The target is a catechol 2,3-dioxygenase-like lactoylglutathione lyase family enzyme from Micromonosporaceae.

Target sequence: MTVTGRVLGTLPASDLARAKDFYARNLGLKPVKETDAGLVFECGDNSRILLFPSTGRASGDHTQAVFEVADVSGEVATMKANGITFEEFDLPGMRTEDGVVTMEGVESAFFHDSEGNLICISQHVDV

Starting minibinder, 78 residues: DDERDKIEKEYLKRAKDPEVREKLKEEYSSMRRQFKKIAGLLRGANPGMPYSKLYKKYLKFLKEAGNKLLKEERKRRN

Here is the predicted structure of the unmutated complex.
């Protein structure tokens, strides 16, 4: 096998200090590496994500990362109390309730981080 | 998009009352905006709901909206 290590996801950030605070308050993450070159967070199951310094904007209108959480509605309630606005939509059979959508029995919620990246939190999905 | 456009065009042509046709146009426009938003969110995010399954549900809802308004139109014109 040519790939010998973990995959590292990457997200742009224009203010690393703001991003650090956002991820600590809302996702309970602390960086395992912190330099002027970026913040590396170690997440569940040995996964990692890098927030790298950038003056650019988040790309596209697609979700850039999915974080697995045990209790989506509980996390949404906490994050709303922190001032986070969640994406809402209302298509019959596929609508949000207080920022949470349920599809095939799986709860998910969508929001932008402090840096404008579109993020999803979701119950465990077997991928 | 061809299948969506075909469905919308068919139901709009079947509406006889201009007010019903306009209401259906507005509903289809709203449904299209909502679907684009949902599809954008699900890209890269939720592999538990394949895009093809989501799109099939959307097409079904277009037909249901059209059928509902045409049924209401028929009742009023009787």
């Amino acid at each position: 096998m040519t790939v010998t290590g973990r995959v590292l996801g990457t997200l742009p950030a224009s203010d690393l200090a703001r991003a650090k605070d956002f991820y600590a308050r809302n996702l309970g993450l602390k960086p395992v590496k912190e330099t002027d070159a970026g913040l590396v967070f170690e997440c569940g199951d040995n996964s990692r994500i890098l927030l790298f310094p950038s003056t650019g904007r988040a790309s596209g209108d697609h979700t850039q990362a999915v974080f697995e959480v045990a209790d989506v509605s509980g996390e949404v309630a906490t994050m709303k109390a922190n001032g986070i606005t969640f994406e809402e939509f209302d298509l019959p059979g596929m609508r949000t309730e207080d920022g949470v959508v349920t599809m095939e029995g799986v709860e998910s919620a969508f929001f932008h981080d402090s840096e404008g990246n579109l993020i999803c939190i979701s119950q465990h999905v077997d991928v | 998009d061809d299948e969506r456009d075909k469905i919308e065009k068919e139901y709009l042509k079947r509406a006889k009352d201009p007010e019903v046709r306009e209401k259906l146009k507005e509903e289809y426009s709203s449904m299209r905006r909502q679907f684009k938003k949902i599809a954008g969110l699900l890209r890269g995010a939720n592999p538990g709901m394949p895009y093809s399954k989501l799109y099939k549900k959307y097409l079904k809802f277009l037909k249901e909206a059209g059928n509902k308004l045409l049924k209401e139109e028929r009742k009023r014109r009787n």

Nothing here has been measured: every structure and every effect on binding is a computed prediction.

## Mutant 1: Ala65Val

Ala65Val seemingly leaves predicted affinity about level with that of the parent, the best design so far, which for now is the starting sequence. Neither alanine nor valine makes steady contact with the target from this spot on the binder's third helix. The swap is not kept.

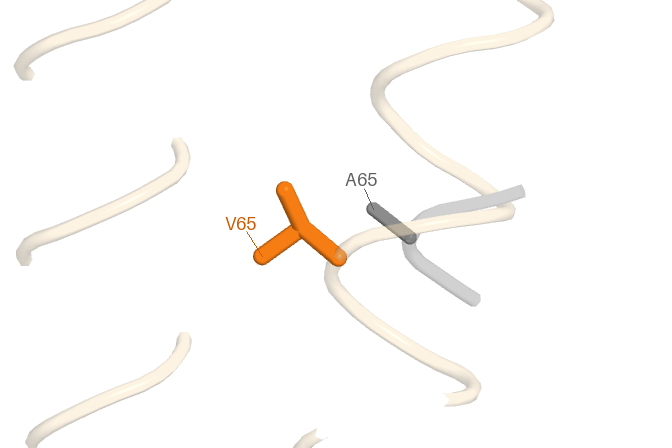
Ala65Val, with the old side chain in gray and the new in orange; target residues, blue in close-ups, are too distant to appear here. Dashes in these pictures mark polar contacts in a single prediction; the text counts only contacts that most of the models share.

## Mutant 2: Arg43His/Ala45Phe

The affinity of Arg43His/Ala45Phe is estimated to be lower than the parent's. On helix 2, His43 rests against the target's His62, which arginine only grazed. In the following loop, Ala45 nestles among the target's Thr63, Phe110 and Cys120, whereas phenylalanine keeps only Cys120 and reaches Ser122. The ring may be too big for that niche, though either swap could be responsible.

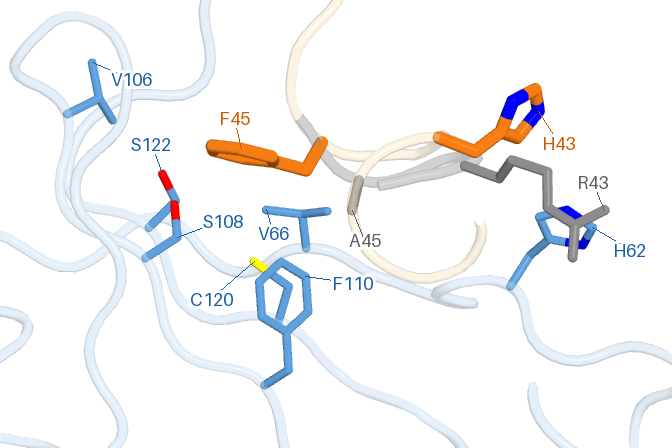
Arg43His/Ala45Phe, with target residues including His62, Phe110, Cys120 and Ser122.

## Mutant 3: Leu42Phe

In models of the complex, Leu42Phe binds more favorably than the parent. Leucine on helix 2 already meets the target's Met103 and Phe110; phenylalanine keeps both and adds Val101. The larger ring probably covers these nonpolar strand residues more fully. Nearby, binder Phe61 takes over from Leu54 against the target's Met94. This becomes the parent.

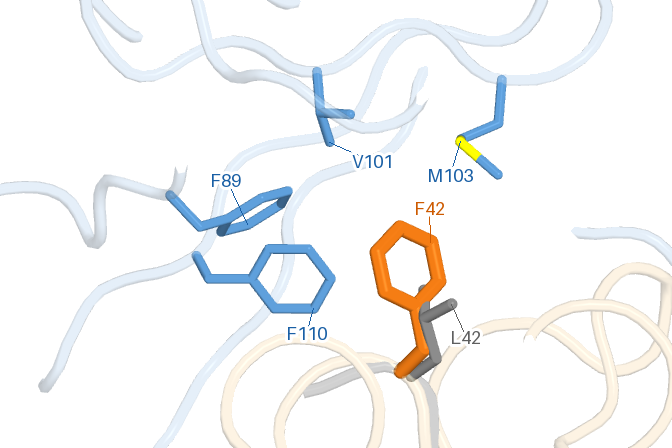
Leu42Phe beside the target's Phe89, Val101, Met103 and Phe110.

## Mutant 4: Phe35Arg/Phe61Tyr

So here's the deal with Phe35Arg/Phe61Tyr: it is predicted to bind worse than the parent. Arg35, on helix 2, gives up phenylalanine's contact with the target's Leu91. Tyr61, on helix 3, hydrogen-bonds to the backbone of target Pro92 but loses Leu91 and Met94. Both swaps add polarity beside a greasy loop, which may cost more than new hydrogen bonds repay.

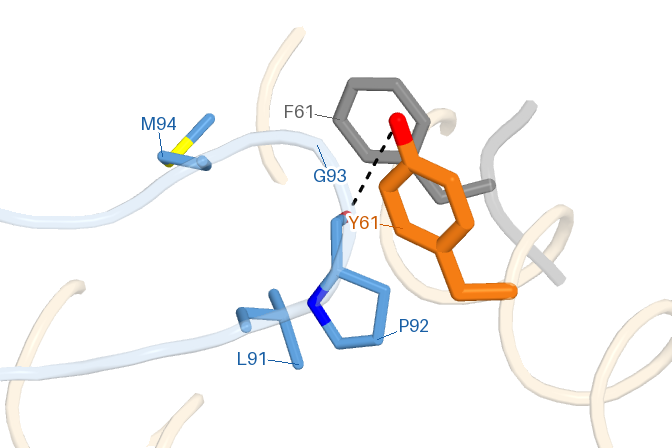
Phe61Tyr beside the target's Leu91, Pro92, Gly93 and Met94.

## Mutant 5: Gln34Ser/Ile38Val

Gln34Ser/Ile38Val appears to have lower predicted affinity than the parent. Both swaps shorten helix 2 side chains. Ser34 touches the target's Leu91 but lacks glutamine's hydrogen bond to the Asp90 backbone. Val38 retains target Phe89 while losing isoleucine's contacts with Leu91 and Met94. Lost reach at either position could explain the result.

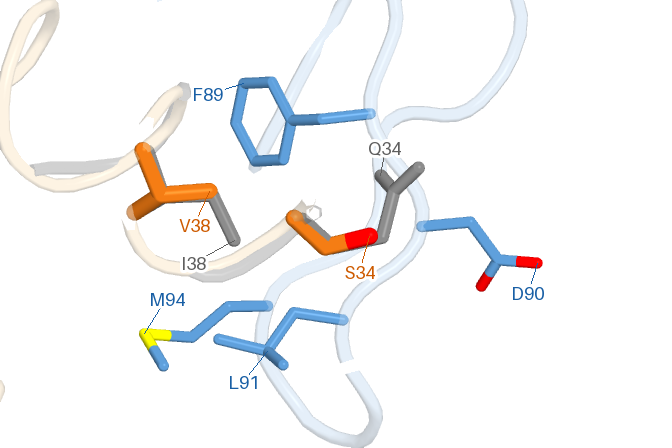
Gln34Ser/Ile38Val with the target's Phe89, Asp90, Leu91 and Met94.

## Mutant 6: Ala65Val

Ala65Val, now made alongside Phe42, has an estimated affinity close to the parent's. Again, neither side chain finds a lasting partner on the target, and alanine stays.

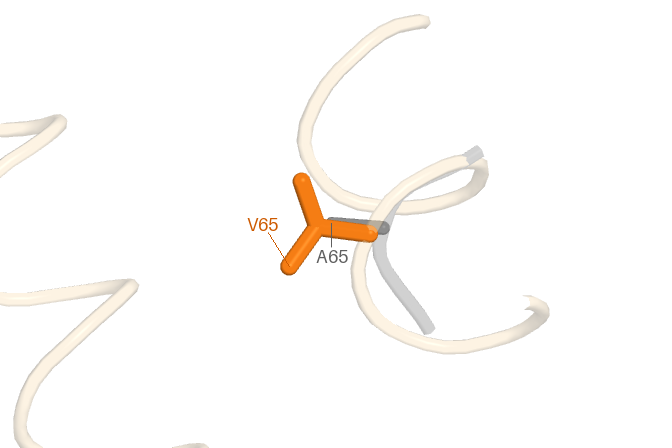
Ala65Val, with no target residue near enough to draw.

## Mutant 7: Phe42Leu/Tyr58Trp

When modelled with the target, Phe42Leu/Tyr58Trp binds far less favorably than the parent. Returning to Leu42 undoes the earlier gain and drops the contact with target Val101. On helix 3, Tyr58 brushes the target's Leu91 and Met94, while tryptophan holds no steady contact. The reversal likely explains part of the loss, and its size suggests that Trp58 hurts too.

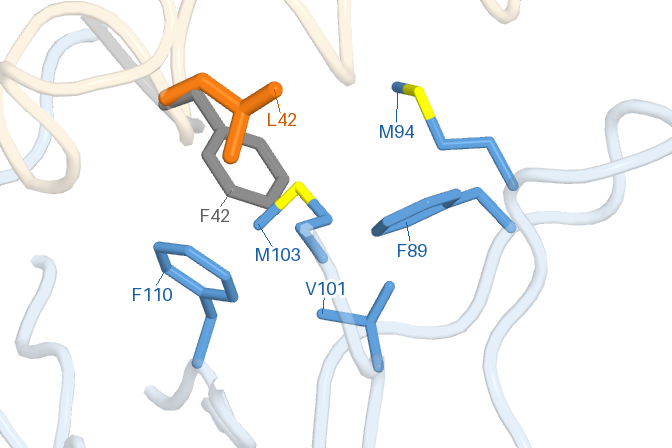
Phe42Leu among the target's Phe89, Met94, Val101, Met103 and Phe110.

## Mutant 8: Gly44Asn

Here's the deal with Gly44Asn: it is expected to bind worse than the parent. This loop glycine only skims the target's Thr63 and Val66. Asparagine lies against target His62 and Thr63 and hydrogen-bonds to the latter's backbone, so the contacts don't explain the loss. Perhaps the loop needs a backbone shape that glycine adopts more easily.

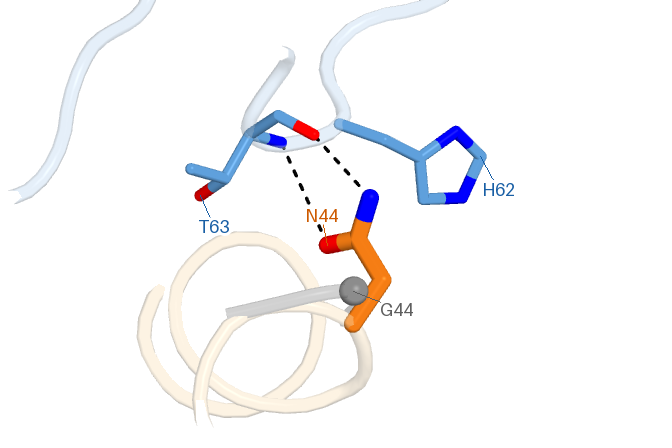
Gly44Asn next to the target's His62 and Thr63.

## Mutant 9: Leu41Ser

Leu41Ser seemingly sends predicted affinity far below the parent's. From helix 2, leucine sits against the target's Glu87, Phe89, Phe110 and Leu118, while its backbone hydrogen-bonds to Thr63. Serine touches only target Phe110 and Cys120, and the binder shifts position. A small polar group presumably cannot replace a hydrophobic anchor in this largely nonpolar patch.

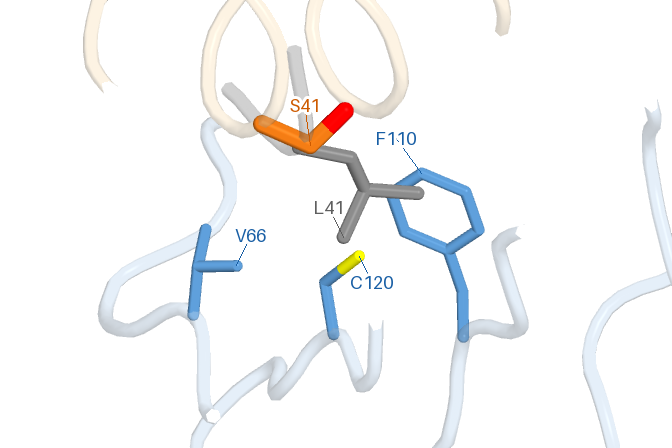
Leu41Ser, with the old binder overlaid on the new pose, near the target's Val66, Phe110 and Cys120.

## Mutant 10: Asn46Met/Phe61Ala

The affinity of Asn46Met/Phe61Ala is estimated to be higher than the parent's. In the binder's loop, Asn46 has no steady partner, and methionine just reaches the target's Val125. Ala61 keeps target Pro92 but gives up Leu91, Gly93 and Met94, while binder Arg43 settles against target His62. These contacts offer no clear explanation, and neither swap can take sole credit. Both carry forward.

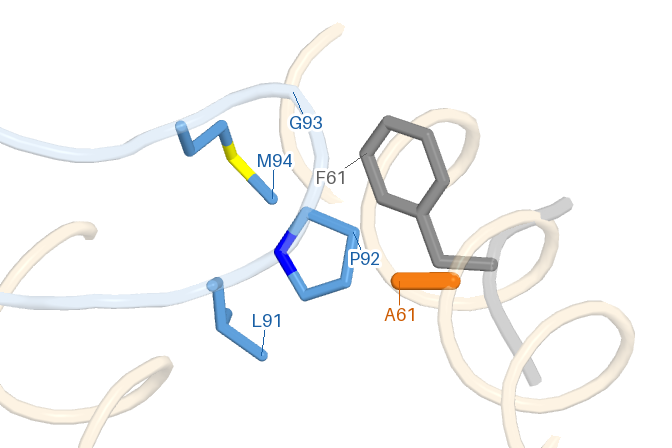
Phe61Ala beside the target's Leu91, Pro92, Gly93 and Met94.

## Mutant 11: Gln34Tyr/Met49Ile

In the computed complex, Gln34Tyr/Met49Ile binds far less favorably than the parent. Tyr34 preserves the hydrogen bond to the target's Asp90 backbone but leans on Phe89 instead of Leu91. In the loop, Ile49 keeps target Met103 and loses Glu104. Binder Met31 also leaves target Leu91, and binder Lys37 loses its bond to the Glu88 backbone, so the new shapes may disturb the surrounding fit.

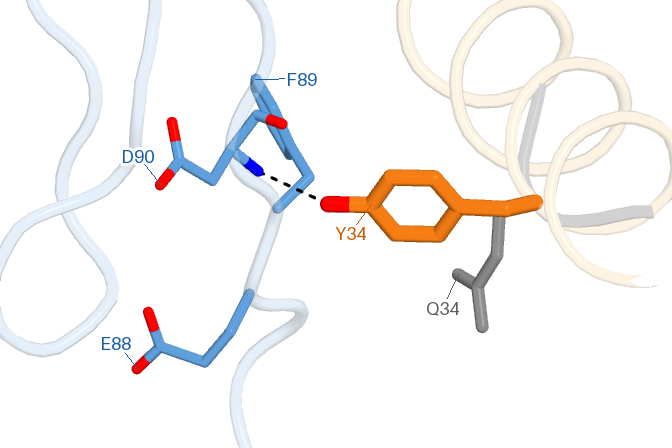
Gln34Tyr, with the old binder overlaid on the new pose, near the target's Glu88, Phe89 and Asp90.

## Mutant 12: Gly40Lys/Glu64Val

The deal with Gly40Lys/Glu64Val is that it is predicted to bind better than the parent. On helix 2, Gly40 hardly reaches the target, whereas lysine rests on its Asp61. The opposite charges may help, though no salt bridge appears. On helix 3, Val64 turns glutamate's glancing contact with target Pro92 into nonpolar packing. Either could supply the gain, and both join the parent.

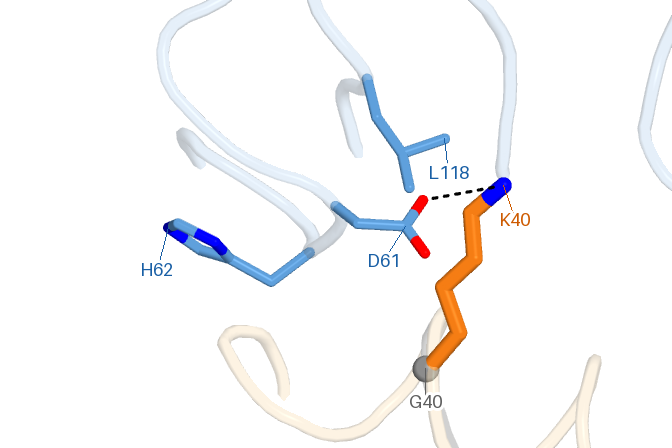
Gly40Lys with the target's Asp61, His62 and Leu118.

## Mutant 13: Arg43Lys/Tyr51Pro

Arg43Lys/Tyr51Pro seems to have about the same predicted affinity as the parent. Lys43 meets the target's His62 as arginine does, and position 51 on helix 3 has no steady contact either way. A salt bridge forms between binder Lys53 and target Glu104 without evident net benefit. The parent stays.

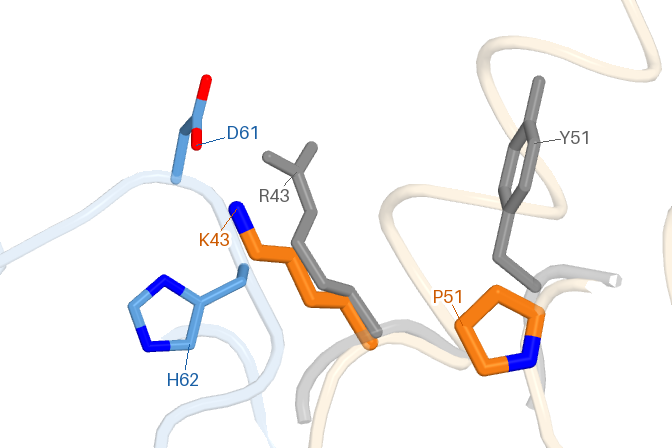
Arg43Lys/Tyr51Pro with the target's Asp61 and His62.

## Mutant 14: Gly44Val

The estimated affinity of Gly44Val is lower than the parent's. Valine trades glycine's faint contact with target Val66 for faint ones with His62 and Thr63, and binder Arg43 comes away from His62. With both a polar and a nonpolar replacement faring worse, glycine's small size or backbone freedom probably matters here.

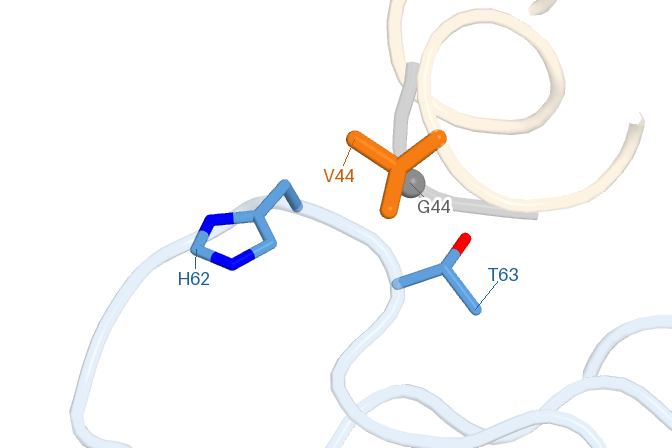
Gly44Val next to the target's His62 and Thr63.

## Mutant 15: Phe35Leu/Lys40Leu

In models of the complex, Phe35Leu/Lys40Leu binds less favorably than the parent. Leu35 loses phenylalanine's light touch on the target's Leu91 and Met94. Leu40 still meets target Asp61, but offers it no positive charge. Elsewhere, binder Met46 and Met49 lose target Val106 and Glu104, respectively. Either swap could be at fault, and neither is kept.

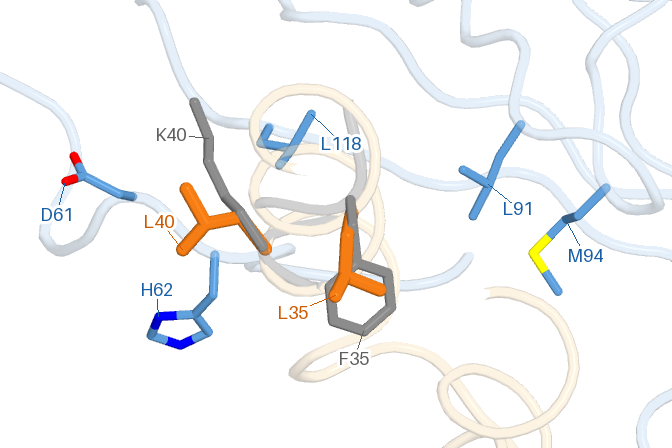
Phe35Leu/Lys40Leu with the target's Asp61, His62, Leu91, Met94 and Leu118.

## Mutant 16: Asp1Ser/Lys63Arg

So here's the deal with Asp1Ser/Lys63Arg: it is expected to bind about as well as the parent. Neither the binder's first residue nor position 63 on helix 3 steadily engages the target, before or after. The parent is retained.

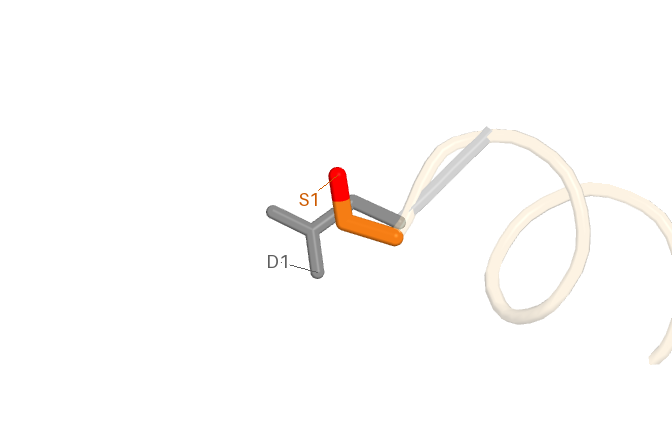
Asp1Ser, with no target residue near enough to draw.

## What the predictions favor

The best design overall is mutant 12, which carries Gly40Lys/Leu42Phe/Asn46Met/Phe61Ala/Glu64Val and is predicted to bind far better than the starting design, with a confidently modelled interface.

Final sequence: DDERDKIEKEYLKRAKDPEVREKLKEEYSSMRRQFKKIAKLFRGAMPGMPYSKLYKKYLKALKVAGNKLLKEERKRRN

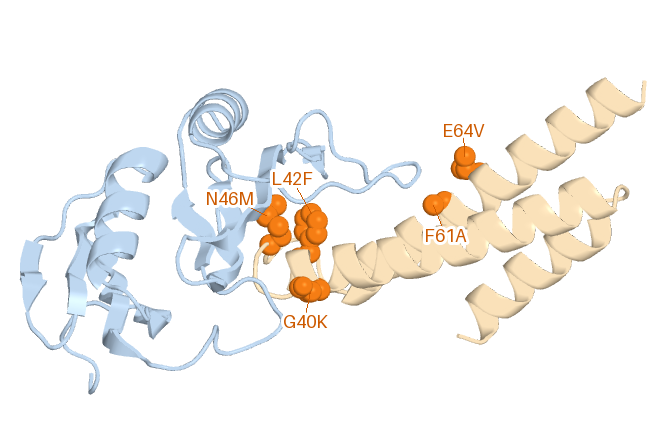
The final complex, with the target in pale blue, the binder in pale orange and side chains that differ from the start as orange spheres.

The predictions favor a hydrophobic center on binder helix 2: leucine at 41 against the target's Phe89, Phe110 and Leu118, and phenylalanine at 42 against its Val101, Met103 and Phe110. Single swaps support both choices, as they do glycine at 44.

The remaining preferences come from paired swaps and are less certain. Along the target's loop from Glu87 to Met94, the models favor binder Gln34 for a backbone hydrogen bond, with nonpolar Phe35, Ile38, Ala61 and Val64. Elsewhere they favor a positive Lys40 beside target Asp61, a small Ala45, and flexible methionines at 46 and 49 against target Val106 and Met103. Binder Lys37 and Lys57 form salt bridges with target Glu87 and Glu104, though no swap tests them.

The predictions argue against a small polar residue at binder position 41 and against replacing Gly44. More tentatively, they discourage bulky rings at 34 and 45, tryptophan at 58, and shorter side chains at 34 and 38. Swaps at positions without steady contact, such as 1, 51, 63 and 65, bring little predicted change.